How can a small helical protein hold on to a surface where oily and charged side chains lie side by side? The target, a bacterial ArsR family transcriptional regulator, poses this problem with a largely helical site that mixes leucine, phenylalanine and alanine with arginine, aspartate and glutamate.

Target sequence: MLPRTSPSARNAGAKFPVLRKAVPVFAALGDETRLRLIALLCAGGALSITQLTIGTDITRQAVTKHLQVLADAGLVRDVRQGRERLWEFEPSRLDEARRSLDTITEQWDQALLRLKASLEA

The first parent sequence is a 71-residue minibinder: SEEIERGKRRLARLYKRLRRPGISKKERKRTADEMMSIFKKLFKIAGKNGDLELLKQLTDGLMVTNRVLAQ

In silico complex, binder last:
């Protein structure tokens, strides 16, 4: 049967403190425009809002809003190059979020092992 | 689950195209854009289902894709 539509995935961060820091990362990645902005930054390096606007074919205002969401999640940062404000992808936060998923799996496995041990006693 | 597997197979094919020697800049961008559309769809499914294994697989794939794009 189909899986339940529930807020459980949104609440996972509250149950596991390490996931709380990862939730904004995964939320930011749930948008096609934001994923395309990351791809542009990976391919082009540090880019201006003008360059990102051309690359996405959306308004400059929309690019600015998406960049702010990515920045709040730690996935991009602005850099200064002379008079230009440029943006670049910050891969370490994505890597941290990815690693947090392994920690959740380990904690779940350890909880099951402890339960089994207590029942056998 | 058939939708997930179709998406994964399409991502694998696009990844090979992305890595093709001599791929034009224009084709590279079109390939990357299609991959991001599929990643978004699959990330949405993973989040909706609470599927941590799929989420992990998709994040790994995205990280690998981003590294190829950076080269």
């Amino acid at each position: 049967m189909l899986p339940r539509t529930s807020p459980s995935a949104r609440n996972a961060g509250a149950k596991f403190p390490v996931l709380r820091k990862a939730v904004p990362v995964f939320a930011a990645l749930g948008d096609e425009t934001r994923l395309r902005l990351i791809a542009l930054l990976c391919a082009g390096g540090a880019l201006s809002i003008t360059q990102l606007t051309i690359g996405t074919d959306i308004t400059r205002q929309a690019v600015t809003k998406h960049l702010q969401v990515l920045a709040d999640a730690g996935l991009v940062r602005d850099v200064r190059q002379g008079r230009e404000r440029l943006w670049e992808f910050e891969p370490s936060r994505l890597d941290e979020a990815r690693r947090s998923l392994d920690t959740i799996t380990e904690q779940w496995d350890q909880a099951l092992l402890r339960l089994k041990a207590s029942l056998e006693a | 689950s058939e939708e997930i597997e179709r998406g994964k197979r399409r991502l694998a094919r696009l990844y090979k195209r992305l890595r093709r020697p001599g791929i034009s800049k224009k084709e590279r961008k079109r390939t990357a854009d299609e991959m991001m559309s599929i990643f978004k769809k699959l990330f949405k499914i993973a989040g909706k289902n609470g599927d941590l294994e799929l989420l992990k697989q998709l994040t790994d794939g995205l990280m690998v894709t981003n590294r190829v794009l950076a080269q």

All structures and outcomes here are computed rather than measured, with each effect judged by comparing the modelled interfaces of mutant and parent.

## S37R

What happens when S37R puts arginine on the binder's second helix?

Prediction: Predicted affinity falls sharply. S37 rests against target E32, which might seem to invite a positive charge, but the mutant cannot be placed reliably on the target, so its contacts offer no explanation.

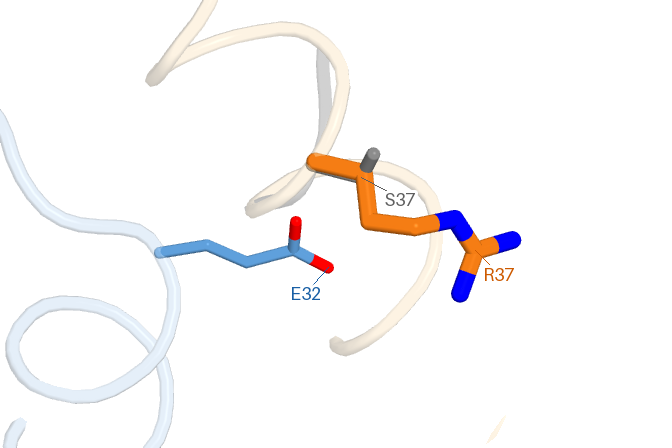
S37R is overlaid on the parent's pose near target E32, with the old side chain gray, the new one orange and target residues blue. These views use one predicted model apiece and draw its polar contacts as dashes; a bond that most other predictions lack is treated as absent in the text.

## F43A

How does the binder respond when F43A removes a ring from the same helix?

Prediction: The mutant is a far poorer predicted binder. F43 only grazes target L29, yet with alanine no dependable complex emerges. The ring may support the binder's own helices as well as the interface.

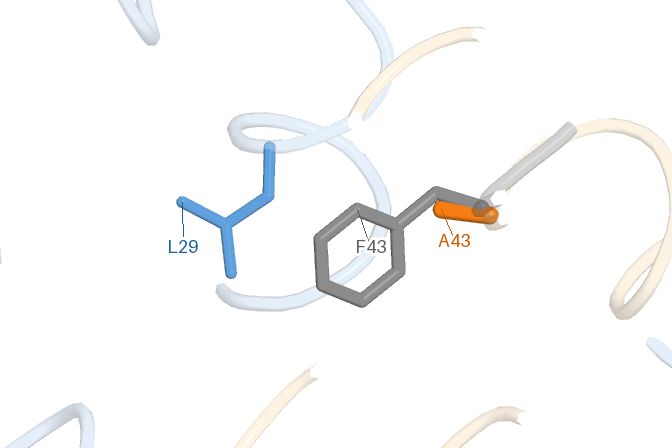
F43A is overlaid on the parent's pose beside target L29.

## L69F

What does a larger hydrophobic side chain, L69F, do near the end of the binder's third helix?

Prediction: This mutant is predicted to bind much more weakly. L69 lies against target A39, C42 and A43, whereas the mutant's position is uncertain. Such small target side chains allow a close approach, perhaps too close for a rigid ring.

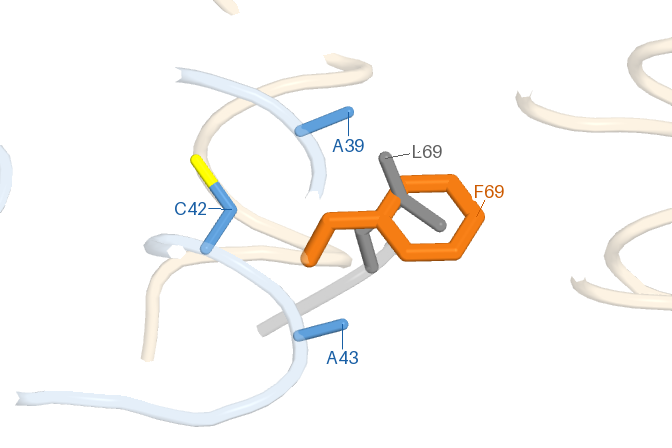
L69F is superimposed on the parent's pose with target A39, C42 and A43.

## L55I

Does it matter if L55I exchanges a binder leucine for its isomer?

Prediction: Predicted affinity is far lower. L55, on the third helix, nestles against target F26 and L101, and the mutant has no convincing binding arrangement. Isoleucine branches nearer the backbone, which may spoil the fit or strain the helix.

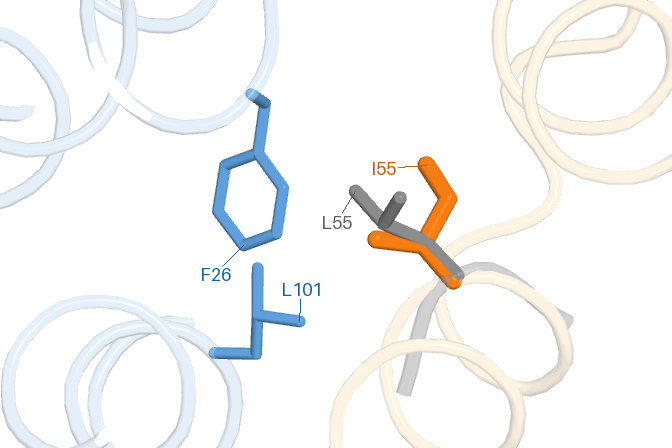
L55I is laid over the parent's pose beside target F26 and L101.

## S37K

What does lysine do at binder position 37, in the replacement S37K?

Prediction: Predicted affinity rises. Like serine, K37 touches target E32, and no salt bridge appears, so the contacts do not explain the gain. Given the arginine result, positive charge alone is an unlikely cause. S37K joins the parent sequence.

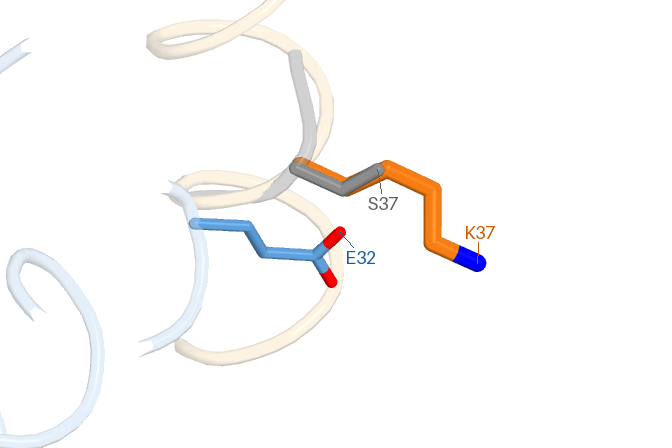
S37K is shown next to target E32.

## T59F

What follows when T59F places an aromatic ring on the binder's third helix?

Prediction: The replacement is predicted to be strongly deleterious. T59 sits among target F26, L94 and R98, and the mutant finds no reliable placement. The surroundings are largely greasy, but probably too cramped for phenylalanine.

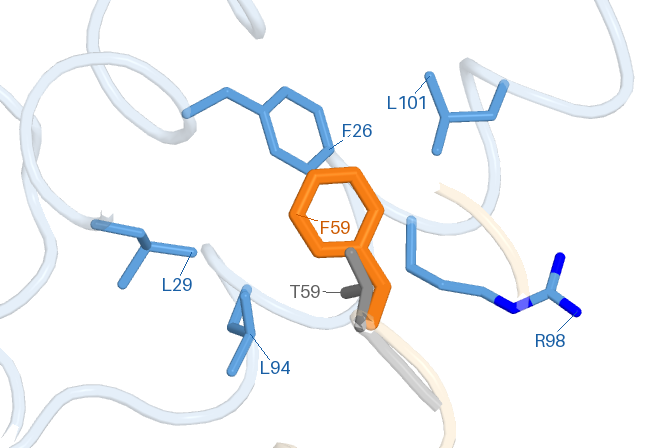
T59F is overlaid on the parent's pose among target F26, L29, L94, R98 and L101.

## K40I

How does trading charge for hydrophobicity, with K40I, affect the binder?

Prediction: Predicted affinity drops steeply. K40, on the second helix, lies along target D31 and E32, while the mutant's binding geometry is unresolved. A flexible, positive side chain plausibly suits this acidic edge better than a branched hydrocarbon.

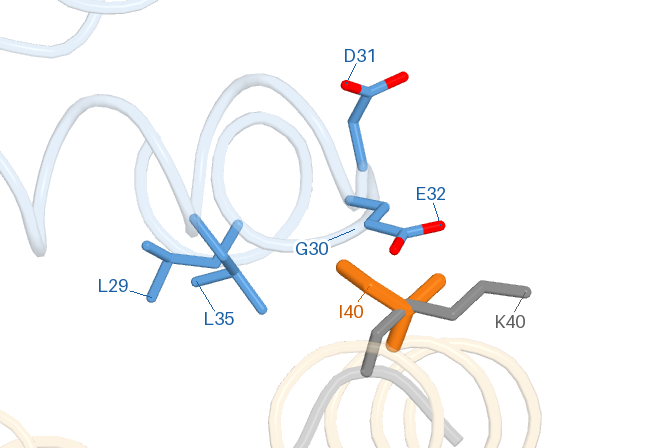
K40I is shown with target L29, G30, D31, E32 and L35.

## L69F with K37

How does L69F fare now that the binder carries K37?

Prediction: It again gives a much poorer predicted binder. In this parent L69 meets target A39 and A43, and the mutant still lacks a trustworthy pose. The repeat suggests a local difficulty with the ring, whether position 37 holds serine or lysine.

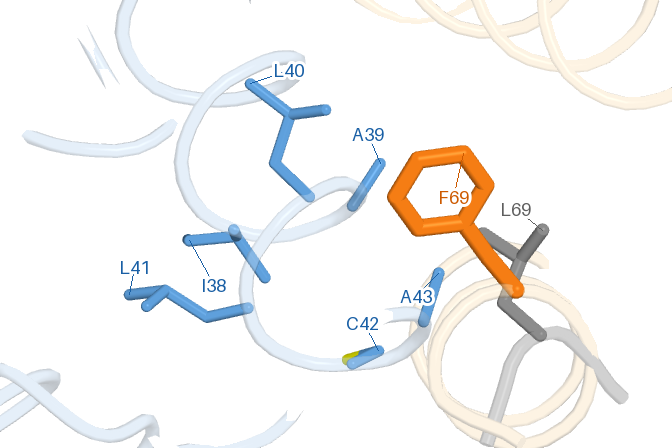
L69F is laid over the parent's pose along target residues I38 to A43.

## L55M

What if L55M gives the binder a flexible, unbranched side chain instead of leucine?

Prediction: The mutant is predicted to bind far more weakly. L55 contacts target F26 and L101, but methionine yields no well-defined complex. Since isoleucine is also disfavored, leucine's particular shape seems to matter beyond its hydrophobicity.

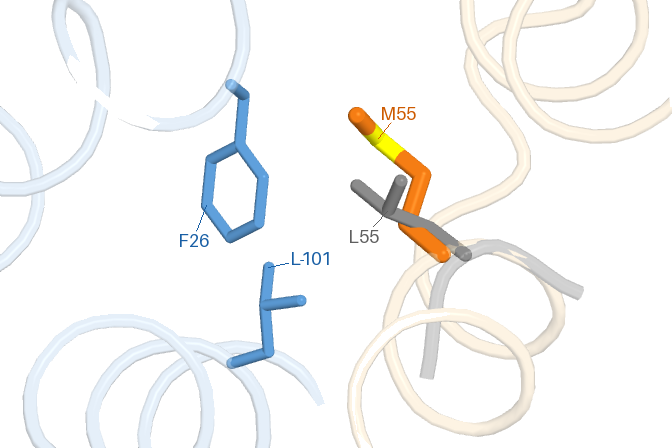
L55M is shown beside target F26 and L101.

## L62F

What comes of enlarging another leucine on the binder's third helix, with L62F?

Prediction: Predicted affinity is much higher. L62 touches target L29, L35 and L94, and F62 keeps these neighbors while also reaching I38. The ring probably fills a hydrophobic hollow that leucine leaves partly empty. Elsewhere, binder F43 now leans on target L35, and binder K56 gains a hydrogen bond to target T105, suggesting a subtle resettling of the interface. The parent sequence now carries S37K and L62F.

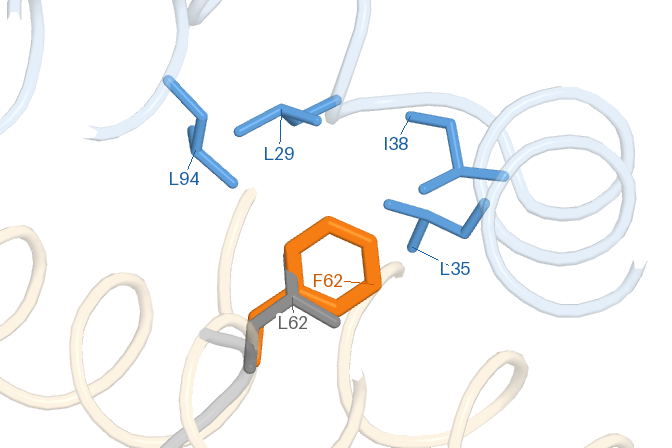
L62F is shown among target L29, L35, I38 and L94.

## N49R

Does adding a positive charge to the binder's second helix, with N49R, make a difference?

Prediction: The replacement is predicted to be neutral. Neither asparagine nor arginine keeps a lasting contact with the target, which likely accounts for the indifference. The parent retains N49.

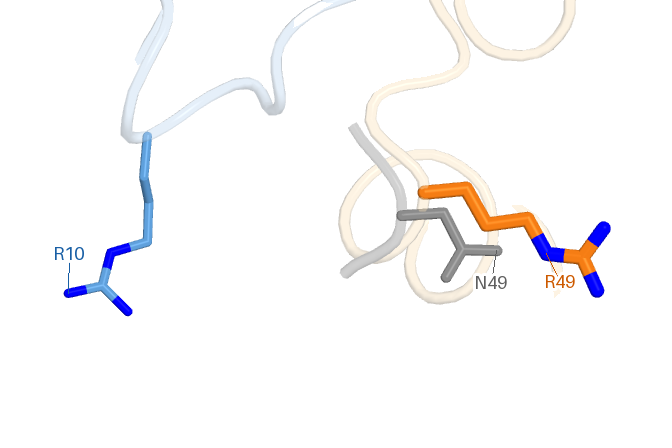
N49R is shown with target R10.

## A70W

What does A70W do by bringing tryptophan to the binder's tip?

Prediction: Predicted affinity falls a long way. A70 only brushes target C42, and the mutant cannot be positioned with confidence. The bulky indole may crowd the target helix, so a light contact need not imply spare room.

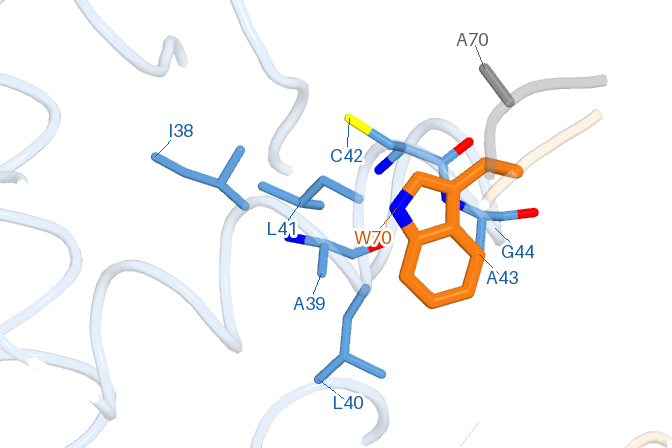
A70W is superimposed on the parent's pose along target residues I38 to G44.

## K56E

What is the effect of reversing a charge on the binder's third helix with K56E?

Prediction: The mutant is a poorer predicted binder. K56 lies against target R98, L101 and D102, forming a salt bridge with D102 and a hydrogen bond with T105. E56 still touches R98 and L101, but loses both polar links and sets its negative charge near D102. Lost pairing and added repulsion probably share the blame.

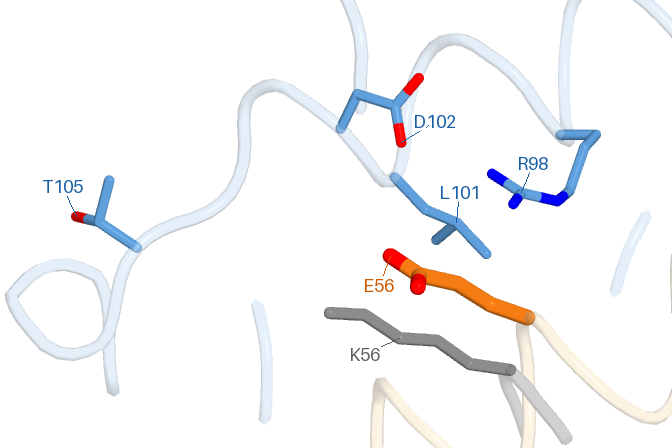
K56E is shown with target R98, L101, D102 and T105.

## F43D

How does the binder behave when F43D puts a carboxylate in place of a ring?

Prediction: Predicted affinity is far lower. F43 now rests on target L29 and L35, and the aspartate mutant has no credible pose. Burying charge against leucines is costly, but alanine also fares badly, so loss of the large nonpolar side chain is the likelier common cause.

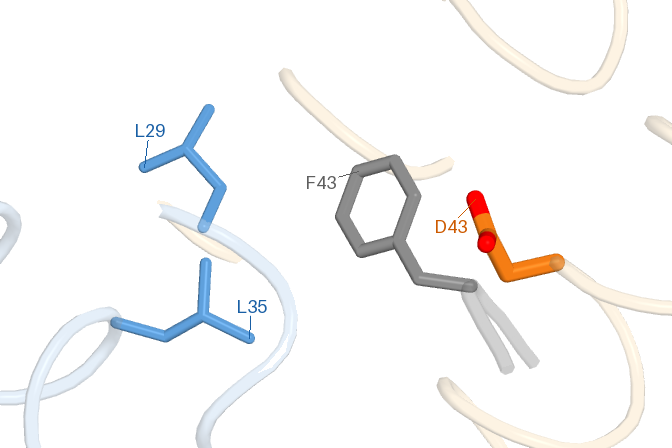
F43D is shown beside target L29 and L35.

## M36E

What happens when M36E sets a binder glutamate near a target arginine?

Prediction: This replacement is predicted to be highly deleterious. M36, on the second helix, spans target L35, R36 and A39. E36 still meets L35 and forms a salt bridge with R36, but no longer reaches A39. Binder K29 also loses its packing and backbone hydrogen bond with target G55, and binder D33 stops packing against R36. The new ion pair apparently cannot repay these losses.

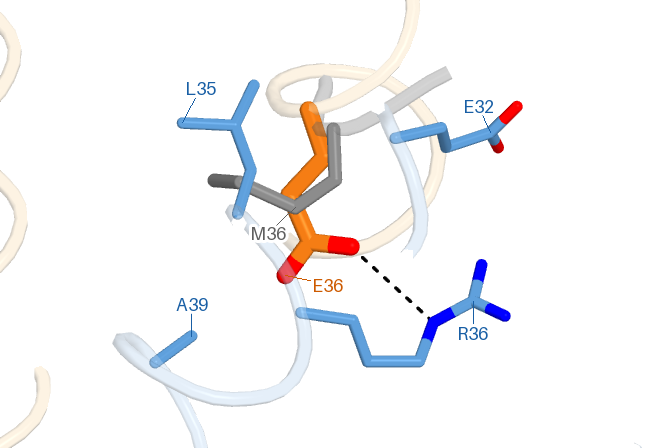
M36E is shown among target E32, L35, R36 and A39.

## K37A

What if K37A trims the binder's lysine to a methyl group?

Prediction: Predicted affinity is essentially unchanged. A37 touches target E32, as K37 does, so lysine's charge and length appear dispensable in this parent. Why serine and especially arginine rank below lysine remains unexplained. The parent keeps K37.

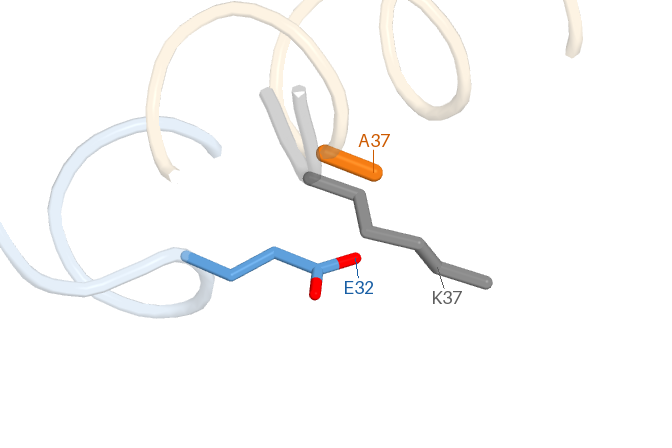
K37A is shown next to target E32.

## What the target wants

The best design overall carries S37K and L62F. It is predicted to bind far more tightly than the starting sequence, through a confidently modelled interface.

Final sequence: SEEIERGKRRLARLYKRLRRPGISKKERKRTADEMMKIFKKLFKIAGKNGDLELLKQLTDGFMVTNRVLAQ

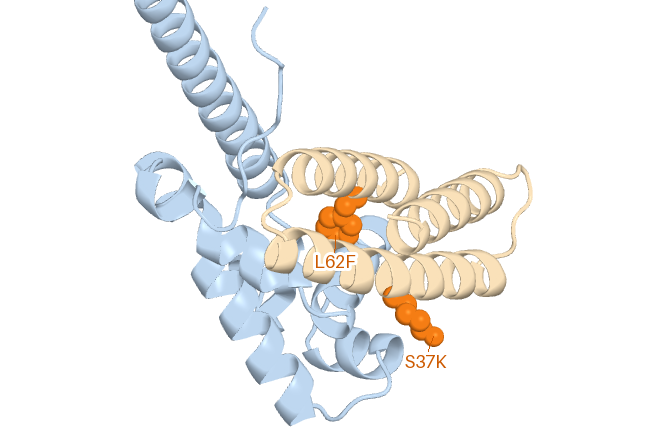
The final complex shows the target in pale blue and the binder in pale orange, with the S37K and L62F side chains as orange spheres.

The predictions favor a closely fitted hydrophobic center. On the binder, that means phenylalanine at 62 against target L29, L35, I38 and L94, phenylalanine at 43 against L29 and L35, and methionine at 36 across L35, R36 and A39. They also favor leucine at 55 against target F26 and L101, compact threonine at 59 beside F26, L94 and R98, and leucine at 69 against A39 and A43.

Around this center, the predictions prefer lysine at binder position 40, by target D31 and E32, and at 56, by D102 and T105. Binder D33 and D60 form modelled salt bridges with target R36 and R98, respectively, although no mutant tests them. Lysine and alanine serve about equally at binder position 37, as do asparagine and arginine at 49.

The predictions disfavor aromatic bulk at binder positions 59, 69 and 70, acids at 36, 43 and 56, alanine at 43, isoleucine at 40, arginine at 37, and even conservative replacements at 55. Among these mutants, a new ring raises predicted affinity only at 62, where the target appears to have room for it.